# Design review: an antibody Fv against a Cro/C1-type helix-turn-helix protein

Target sequence: MAEDFISKRIQQILSERNWSTYRLVKECGCSRNSVYNAVSGEHDIQVSTLFSICEALNITVTEFFHADPETEIVKTEQEKLLLQSFRSMGEDSRLRMMGYVQALADEENRKRDK

Starting Fv: VH: QVQLQQSRAELARPGASVKMSCKASGYTFTNYAIQWVKQRPGQALEWIGYIKPLSGTTKNNQKFKDKATLTADKSSSTAYMQLSSLTSDDSAVYYCARIRSDDSYWGQGTTLTVSS VL: DIVLTQSPAILSVTPGDSVSLSCRASQSIEEALHWYQQRSHESPRLLITYASFLASGIPSRFSGNGSGTDFTLNINSVETEDFGMYFCQQTYNYPKTFGGGTKLEIK

Computed backbone of the complex, before any changes:
Amino acid sequence: MAEDFISKRIQQILSERNWSTYRLVKECGCSRNSVYNAVSGEHDIQVSTLFSICEALNITVTEFFHADPETEIVKTEQEKLLLQSFRSMGEDSRLRMMGYVQALADEENRKRDK
Amino acid sequence: QVQLQQSRAELARPGASVKMSCKASGYTFTNYAIQWVKQRPGQALEWIGYIKPLSGTTKNNQKFKDKATLTADKSSSTAYMQLSSLTSDDSAVYYCARIRSDDSYWGQGTTLTVSS
Amino acid sequence: DIVLTQSPAILSVTPGDSVSLSCRASQSIEEALHWYQQRSHESPRLLITYASFLASGIPSRFSGNGSGTDFTLNINSVETEDFGMYFCQQTYNYPKTFGGGTKLEIK
């Protein structure tokens, strides 16, 4: 049971954004009571309240529960397709793809440095 | 109808312990924290802490860390507070309450008198 | 700990008067300030939550305002059942703390 996690995670995100709980209340489509209770952690919250808070914070539920900065979240269908394609390749094709990716990245870095 | 029924008044000697109860009815006990509050005669209220009955999680005012122990029994819908190492400063009315951002329900209070 | 200072300590009025009670916090508590009424020999009763929101079942003659450090409870046309103690409470930081109270008494 991760009851303290939810309230602490909400507080963490609010702190990172320099938001007050009042700001979250204004952004959330759920009741004032539900938001304040979720932030305090004193009462169980409904799943619907969690979804509304994530929507107000413009994050997914996955991002809400994934507090580890060392892991990347796949955000777009293009990123998903790229990862799936890479995983389906043989080792020889993976090496060629990585080389092409590095060349493009190096090219982009040269543009930015100019 | 939400109701919190507290145990009867207690008379105790210095150094003893007491355990008072707060029985909840009229709502789902495990969904809401139970707060505990102290009020000495003619004085302001002091927040002691709360317990979340589902998990047993507590949050205590540091002032009461070694004085008050909060527990709950889900099967009887009853919260408990044990006060230890009693002194005359512990003589007060103690309330339990269910407090939300739009309402509150309070027990009737349990009076503790500590005298030699 | 966040200290809440209430003033006046005693307020003597006649039924029908309108009054304002003050609560000042030792640091900003945003809107996390709540008002309680305690009649003689009774448990506290929540009146106002988060500075300005009327609690369920509380008459509209009660209202609150303020944010940050300065908060006010207003009672428009005091009725005989309104006499008693009034406490403010903050829930911005732990430990939760209460003010010392204002006694509203009949003149």

The target was a Cro/C1-type HTH DNA-binding domain-containing protein from Lachnospiraceae bacterium XBB1006. All structures and outcomes were computed, not measured, with each effect judged by comparing predicted interfaces. The prefixes H: and L: mark the binder's heavy and light chains, and unprefixed residues belong to the target. Numbering is sequential along each chain.

The site had a loop portion, G41 to D44, and a helical portion including Y22, R32, N33 and Y36. In the starting model, E42 lay against H:A33 and H:Y50, hydrogen-bonded to H:Q35 and L:Y94, and formed a salt bridge with L:K96. CDR-H1 met H43, CDR-H2 reached E3 and G41, and CDR-H3 spanned from H43 to N33. The light chain covered Y22, R32 and Y36.

## H:S101T and L:Y94K

H:S101 in CDR-H3 hydrogen-bonded to R32 through its backbone and to N33 through both backbone and side chain. L:Y94 in CDR-L3 hydrogen-bonded to E42. The calculation disfavored the variant, and the starting design remained the parent. No reliable pose emerged, leaving it unclear whether the branched threonine or the missing tyrosine was responsible.

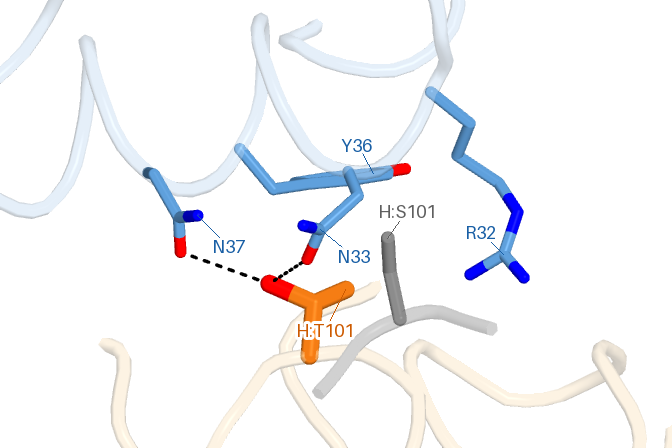
H:S101T beside R32, N33, Y36 and N37, with the old side chain gray, the new one orange and target residues blue. Here and below, any dashes link polar atoms that lie close in one sampled model; a bond that most other predictions lack is treated as absent in the text.

## H:T30S and L:Y94A

H:T30 in CDR-H1 only grazed D44, while L:Y94 offered its hydroxyl to E42. This pair was also disfavored and could not be placed with confidence. Both variants so far had removed L:Y94, which suggested a role for its bond to the carboxylate, although neither isolated it.

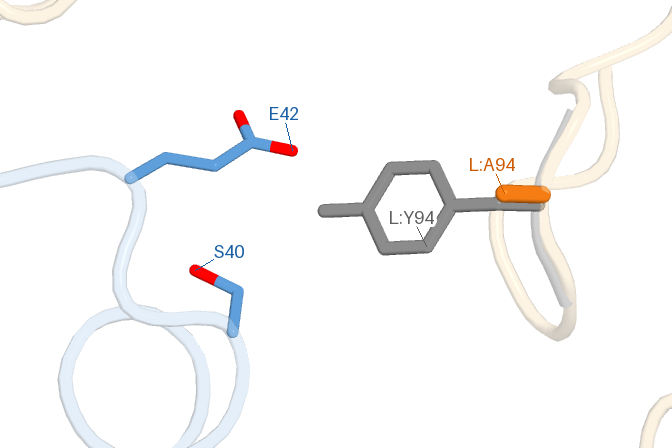
L:Y94A near S40 and E42, with the variant overlaid on the parent's pose.

## H:A33S, H:R100Y and L:E31D

H:A33 in CDR-H1 lay against E42 and bonded to H43 through its backbone. H:R100 in CDR-H3 brushed N33 and H43, and L:E31 in CDR-L1 rested on Y22. Favored by the calculation, this variant became the parent.

H:S33 kept the H43 bond and added one to the E42 backbone. H:Y100 packed against N33 and H43 and hydrogen-bonded to N33. L:D31 stayed on Y22 while gaining a salt bridge to R32 and a hydrogen bond to Y36. Elsewhere, H:K52 paired with D44, and L:E30 bonded to S20 and the Y22 backbone. Together these gains probably outweighed the contacts lost from H:Y32 and H:I99 to H43 and from H:S101 to R32.

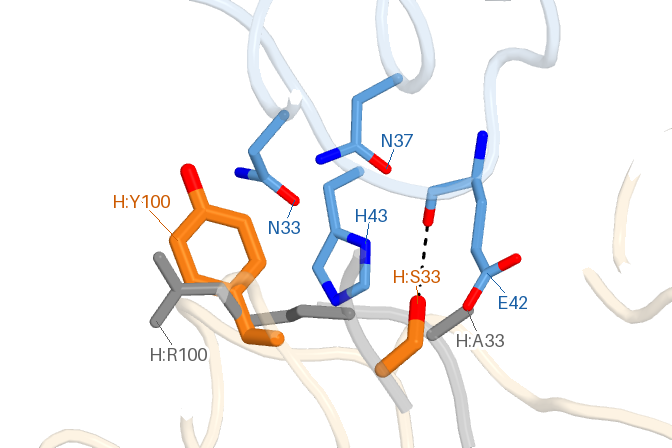
H:A33S and H:R100Y with N33, N37, E42 and H43.

## H:S101F

In the new parent, H:S101 sat against N33 and bonded to it through the backbone. Phenylalanine there was disfavored by the calculation. There was no dependable pose to inspect, but the ring may have been too bulky for so close an approach to the helix.

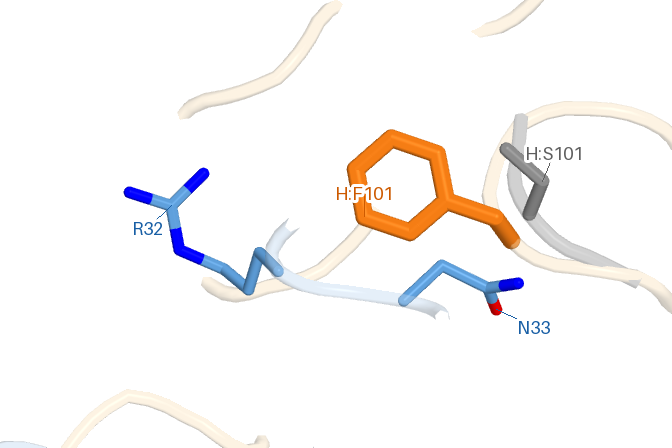
H:S101F near R32 and N33, overlaid on the parent's pose.

## H:L54K

H:L54 in CDR-H2 made only glancing contact with D44. The calculation strongly disfavored lysine and found no convincing placement for the variant. The leucine's marginal contact did not explain so large an effect.

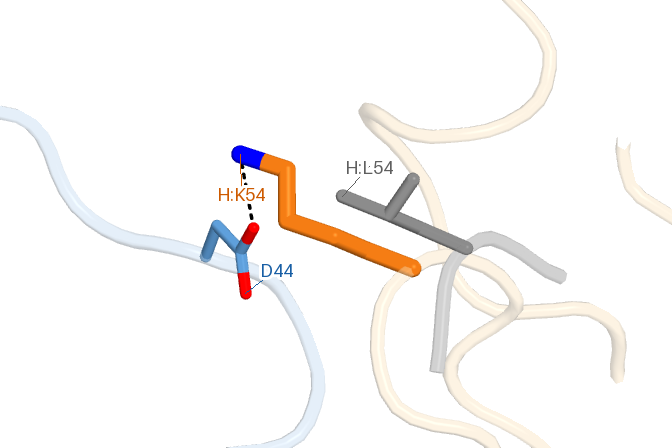
H:L54K beside D44.

## H:N31D, H:Y50A and L:Y50L

H:N31 in CDR-H1 skimmed H43, H:Y50 in CDR-H2 flanked E42, and L:Y50 in CDR-L2 lay across R32 and Y36. The combination was strongly disfavored, with no trustworthy pose. Removing an aromatic ring from each portion of the site was a plausible cause, though the added charge could also have contributed.

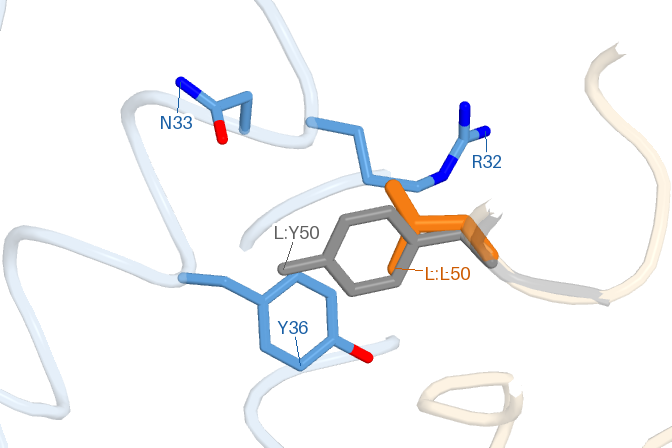
L:Y50L with R32, N33 and Y36, overlaid on the parent's pose.

## L:A32P

L:A32 in CDR-L1 scarcely reached Y36. Proline was favored by the calculation and carried forward. Its ring packed against Y36, and L:Y50 gained contact with N33, while L:E30 lost its bond to the Y22 backbone. Proline probably supplied more nonpolar surface for the target's tyrosine and may also have stiffened the loop.

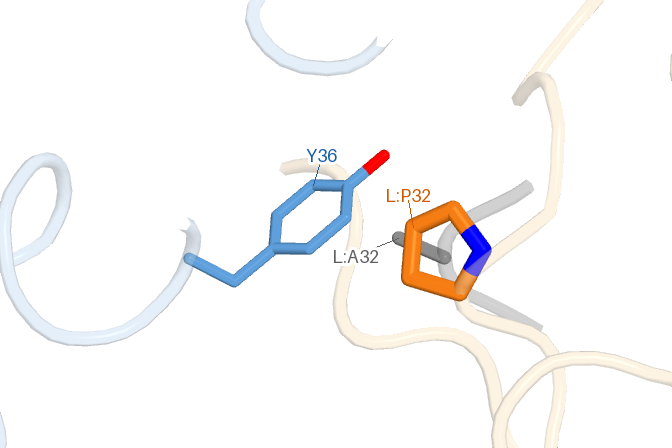
L:A32P beside Y36.

## H:L54K again

H:L54, still at the fringe of D44, was changed to lysine in the new parent. Again the calculation disfavored it, though less severely. This time H:K54 formed a salt bridge with D44. An exposed ion pair may have repaid too little of the cost of desolvating and ordering a flexible side chain.

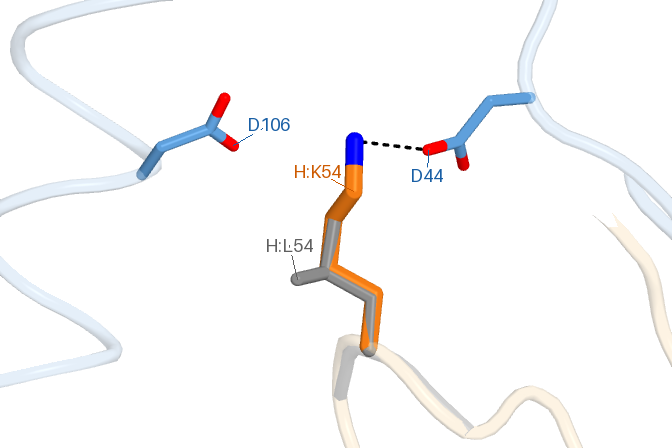
H:L54K with target D44 and D106, the parent overlaid on the variant's pose.

## H:K52Y and L:Y50L

H:K52 in CDR-H2 formed salt bridges with E3 and D44, bonded to the G41 backbone and lay along E42. L:Y50 covered R32, N33 and Y36. Replacing both was strongly disfavored and left the pose uncertain. Tyrosine could not supply a positive charge to that acidic patch, but L:Y50L had already appeared in a strongly disfavored variant, so either substitution could have been responsible.

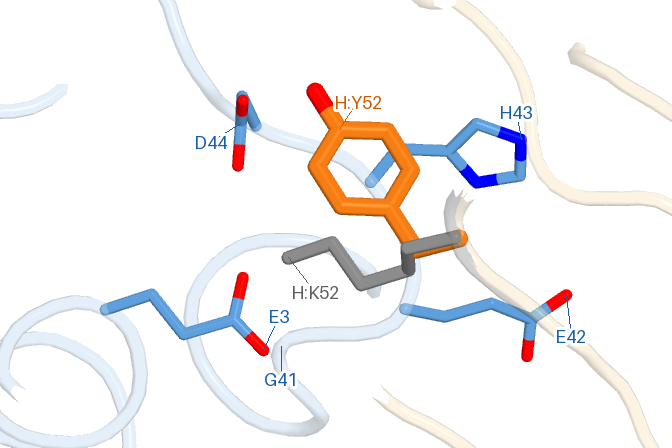
H:K52Y among E3, G41, E42, H43 and D44, overlaid on the parent's pose.

## H:L54N

Asparagine replaced H:L54, the leucine that lightly touched D44. The calculation disfavored the substitution. H:N54 made no stable target contact, and H:S33 lost its packing against H43. Since both charged and neutral polar replacements fared poorly, leucine may have helped shape CDR-H2 or its surroundings.

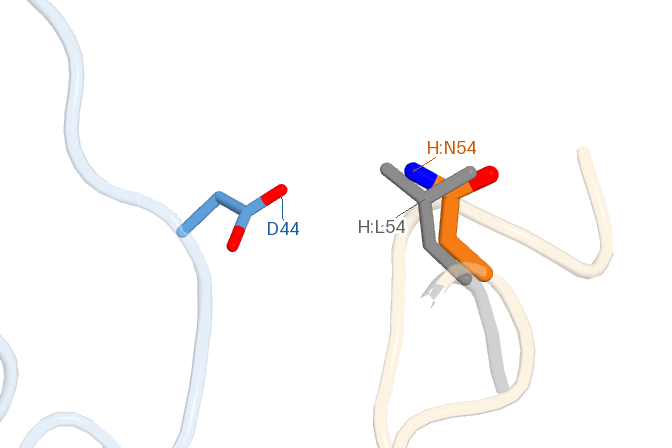
H:L54N beside D44.

## H:Y50E and H:S101E

Glutamates replaced H:Y50, which flanked E42, and H:S101, which met N33. This variant was strongly disfavored by the calculation and had no reliable pose. H:E50 would have put like charge beside E42, while H:E101, like threonine and phenylalanine before it, may have been too large.

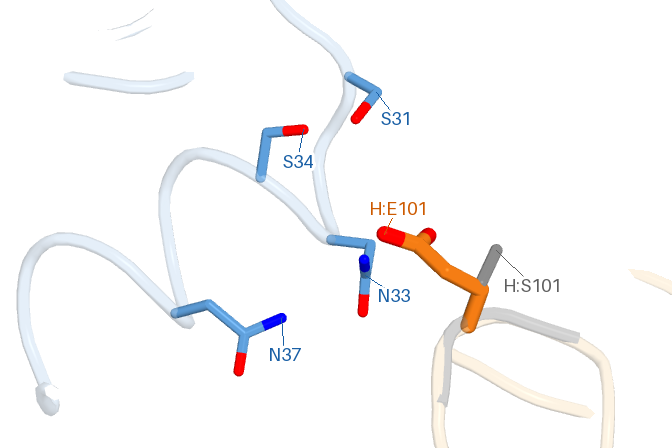
H:S101E near target S31, N33, S34 and N37, overlaid on the parent's pose.

## H:N31Y and H:Y50H

H:N31 lay at the edge of H43, and H:Y50 pressed against E42. The pair was disfavored relative to the parent. Both new residues kept those contacts, but L:Y94 lost its hydrogen bond to E42. The smaller histidine ring may have altered how the glutamate sat between the chains.

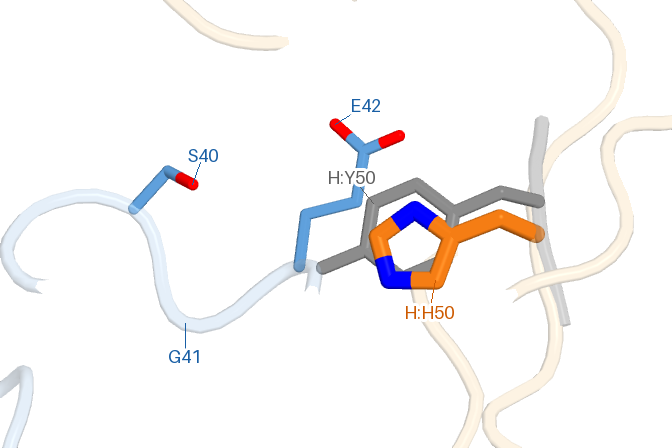
H:Y50H with S40, G41 and E42.

## H:N31S, L:E30Y and L:S52D

H:N31 grazed H43, L:E30 in CDR-L1 bonded to S20 and rested on Y22, and L:S52 in CDR-L2 had no persistent target contact. The calculation favored this set, making it the parent.

L:D52 formed a salt bridge with R32, L:Y30 packed against S20 and Y22, and H:S31 remained peripheral. L:Y50 gained hydrogen bonds to R32 and N33, and L:Y92 met Y36, while L:F53 lost its packing on R32. The new charge pair and aromatic surface were the likeliest contributors, although their effects could not be separated.

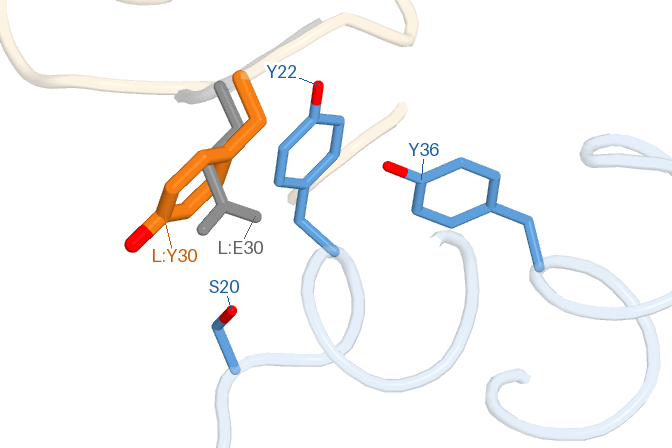
L:E30Y with S20, Y22 and Y36.

## H:D102E and L:F53E

H:D102 in CDR-H3 made no lasting contact, and L:F53 in CDR-L2 now only brushed R32. These substitutions were favored by the calculation, and both were kept. L:E53 joined L:D31 and L:D52 in pairing with R32, whereas H:E102 still had no stable partner. Better charge complementarity around the arginine was the probable reason, though an indirect effect of H:E102 remained possible.

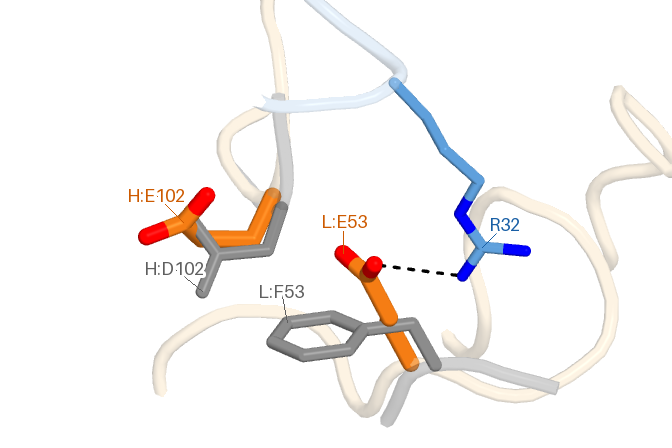
L:F53E and H:D102E, shown with R32.

## L:Y30D and L:Y50W

L:Y30 lay on S20 and Y22. L:Y50 covered R32, N33 and Y36, bonding to R32 through its backbone and to N33 through its hydroxyl. The calculation disfavored the variant. L:W50 kept the packing and backbone bond but lost the N33 bond, and L:D30 retained only Y22. L:D31 also lost its bond to Y36, and L:Y92 its packing on T21 and Y36. The light chain appeared to fit less closely overall, despite new packing of L:E53 on R32.

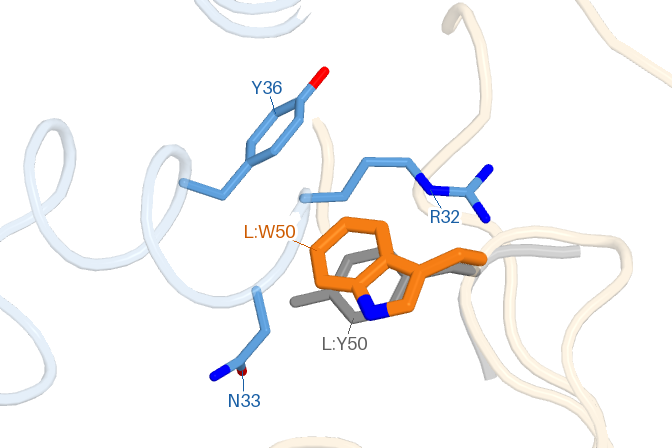
L:Y50W with R32, N33 and Y36.

## H:Y100F and L:D31E

H:Y100 hydrogen-bonded to N33 and lay against N33 and H43, while L:D31 engaged Y22, R32 and Y36. Although both substitutions were conservative, the calculation strongly disfavored them together. H:F100 kept its packing and reached N37 but could not bond to N33. L:E31 preserved the aspartate's interactions, while L:Y92 lost its packing on T21. The missing hydroxyl was a likely cause, though the longer acid may also have strained the fit.

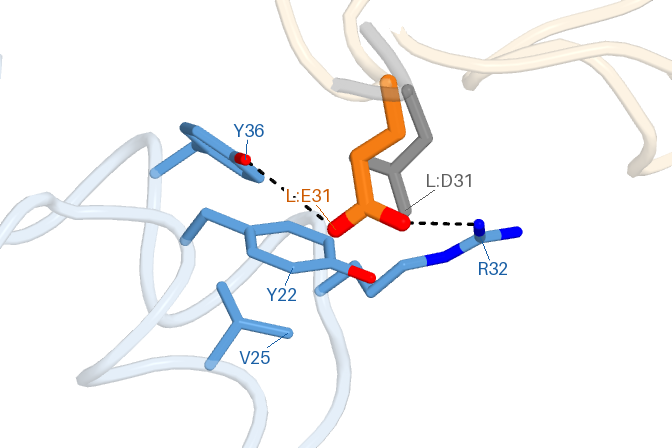
L:D31E with Y22, V25, R32 and Y36.

## H:Y32T and L:Y92A

In this parent, H:Y32 in CDR-H1 rested on H43. L:Y92 in CDR-L3 bonded to the T21 backbone and packed against T21 and Y36. Losing both rings was strongly disfavored. L:A92 made no stable contact, while H:T32 still met H43. H:S33 lost its E42 backbone bond and H43 packing, and H:Y100 its N33 bond, suggesting that the disturbance spread beyond the substituted positions.

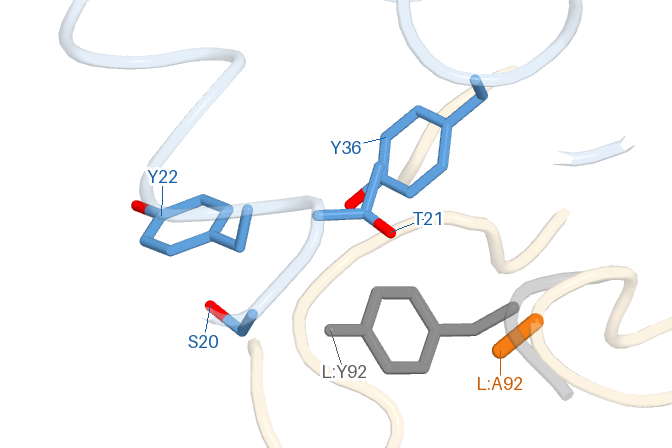
L:Y92A with S20, T21, Y22 and Y36.

## H:Y32I and L:Y50R

The parent had H:Y32 against H43 and L:Y50 across R32, N33 and Y36. The calculation strongly disfavored their replacement. L:R50 kept a bond to N33 but left Y36 and put positive charge close to R32, and H:I32 hardly reached H43. H:S33 and H:Y100 suffered the same losses as in the preceding variant. Charge repulsion probably contributed, and the repeated losses suggested that H:Y32 had supported its neighbors.

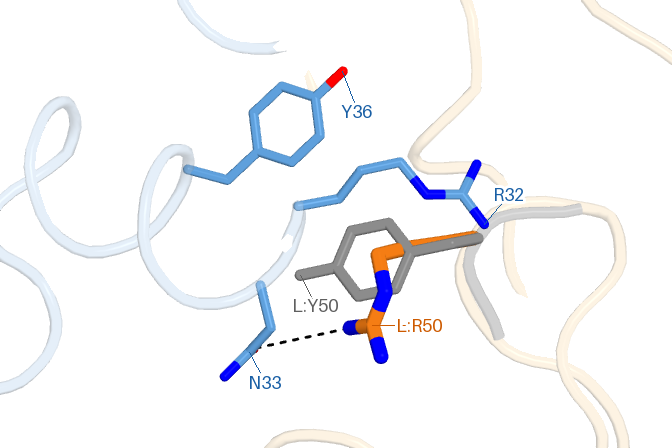
L:Y50R with R32, N33 and Y36.

## The substitutions carried forward

The best design was the parent established by H:D102E and L:F53E. It also carried H:N31S, H:A33S, H:R100Y, L:E30Y, L:E31D, L:A32P and L:S52D. The calculation strongly favored it over the start, and its interface was predicted with confidence.

Final Fv: VH: QVQLQQSRAELARPGASVKMSCKASGYTFTSYSIQWVKQRPGQALEWIGYIKPLSGTTKNNQKFKDKATLTADKSSSTAYMQLSSLTSDDSAVYYCARIYSEDSYWGQGTTLTVSS VL: DIVLTQSPAILSVTPGDSVSLSCRASQSIYDPLHWYQQRSHESPRLLITYADELASGIPSRFSGNGSGTDFTLNINSVETEDFGMYFCQQTYNYPKTFGGGTKLEIK

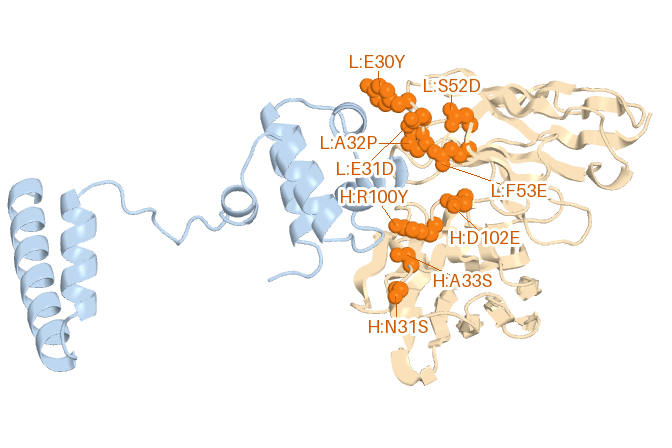
The final complex, with the target pale blue, the binder pale orange and side chains that differ from the start as orange spheres.

## What the predictions favored

On the helical portion, the predictions favored acids around R32, namely L:D31, L:D52 and L:E53. They also favored tyrosines able both to pack and to hydrogen-bond: H:Y100 and L:Y50 at N33, and L:Y92 at T21. L:Y30 covered S20 and Y22, and the compact ring of L:P32 met Y36. Only that proline was favored as a single substitution, so the other gains belonged to combinations.

On the target loop, the favored designs kept E42 among H:Q35, H:Y50, L:Y94 and L:K96, a mix of hydrogen-bond donors, aromatic rings and positive charge. They placed the cationic H:K52 by G41 and D44, the small polar H:S33 at the E42 backbone, and the aromatic H:Y32 beside H43.

The predictions argued against enlarging H:S101, making H:L54 polar, or placing like charge beside R32 or E42. Variants that replaced interface tyrosines were consistently disfavored, even with other aromatics, although each carried another substitution too. An added salt bridge or extra packing was not sufficient by itself, and the favored variants all kept hydrogen bonding to both N33 and E42.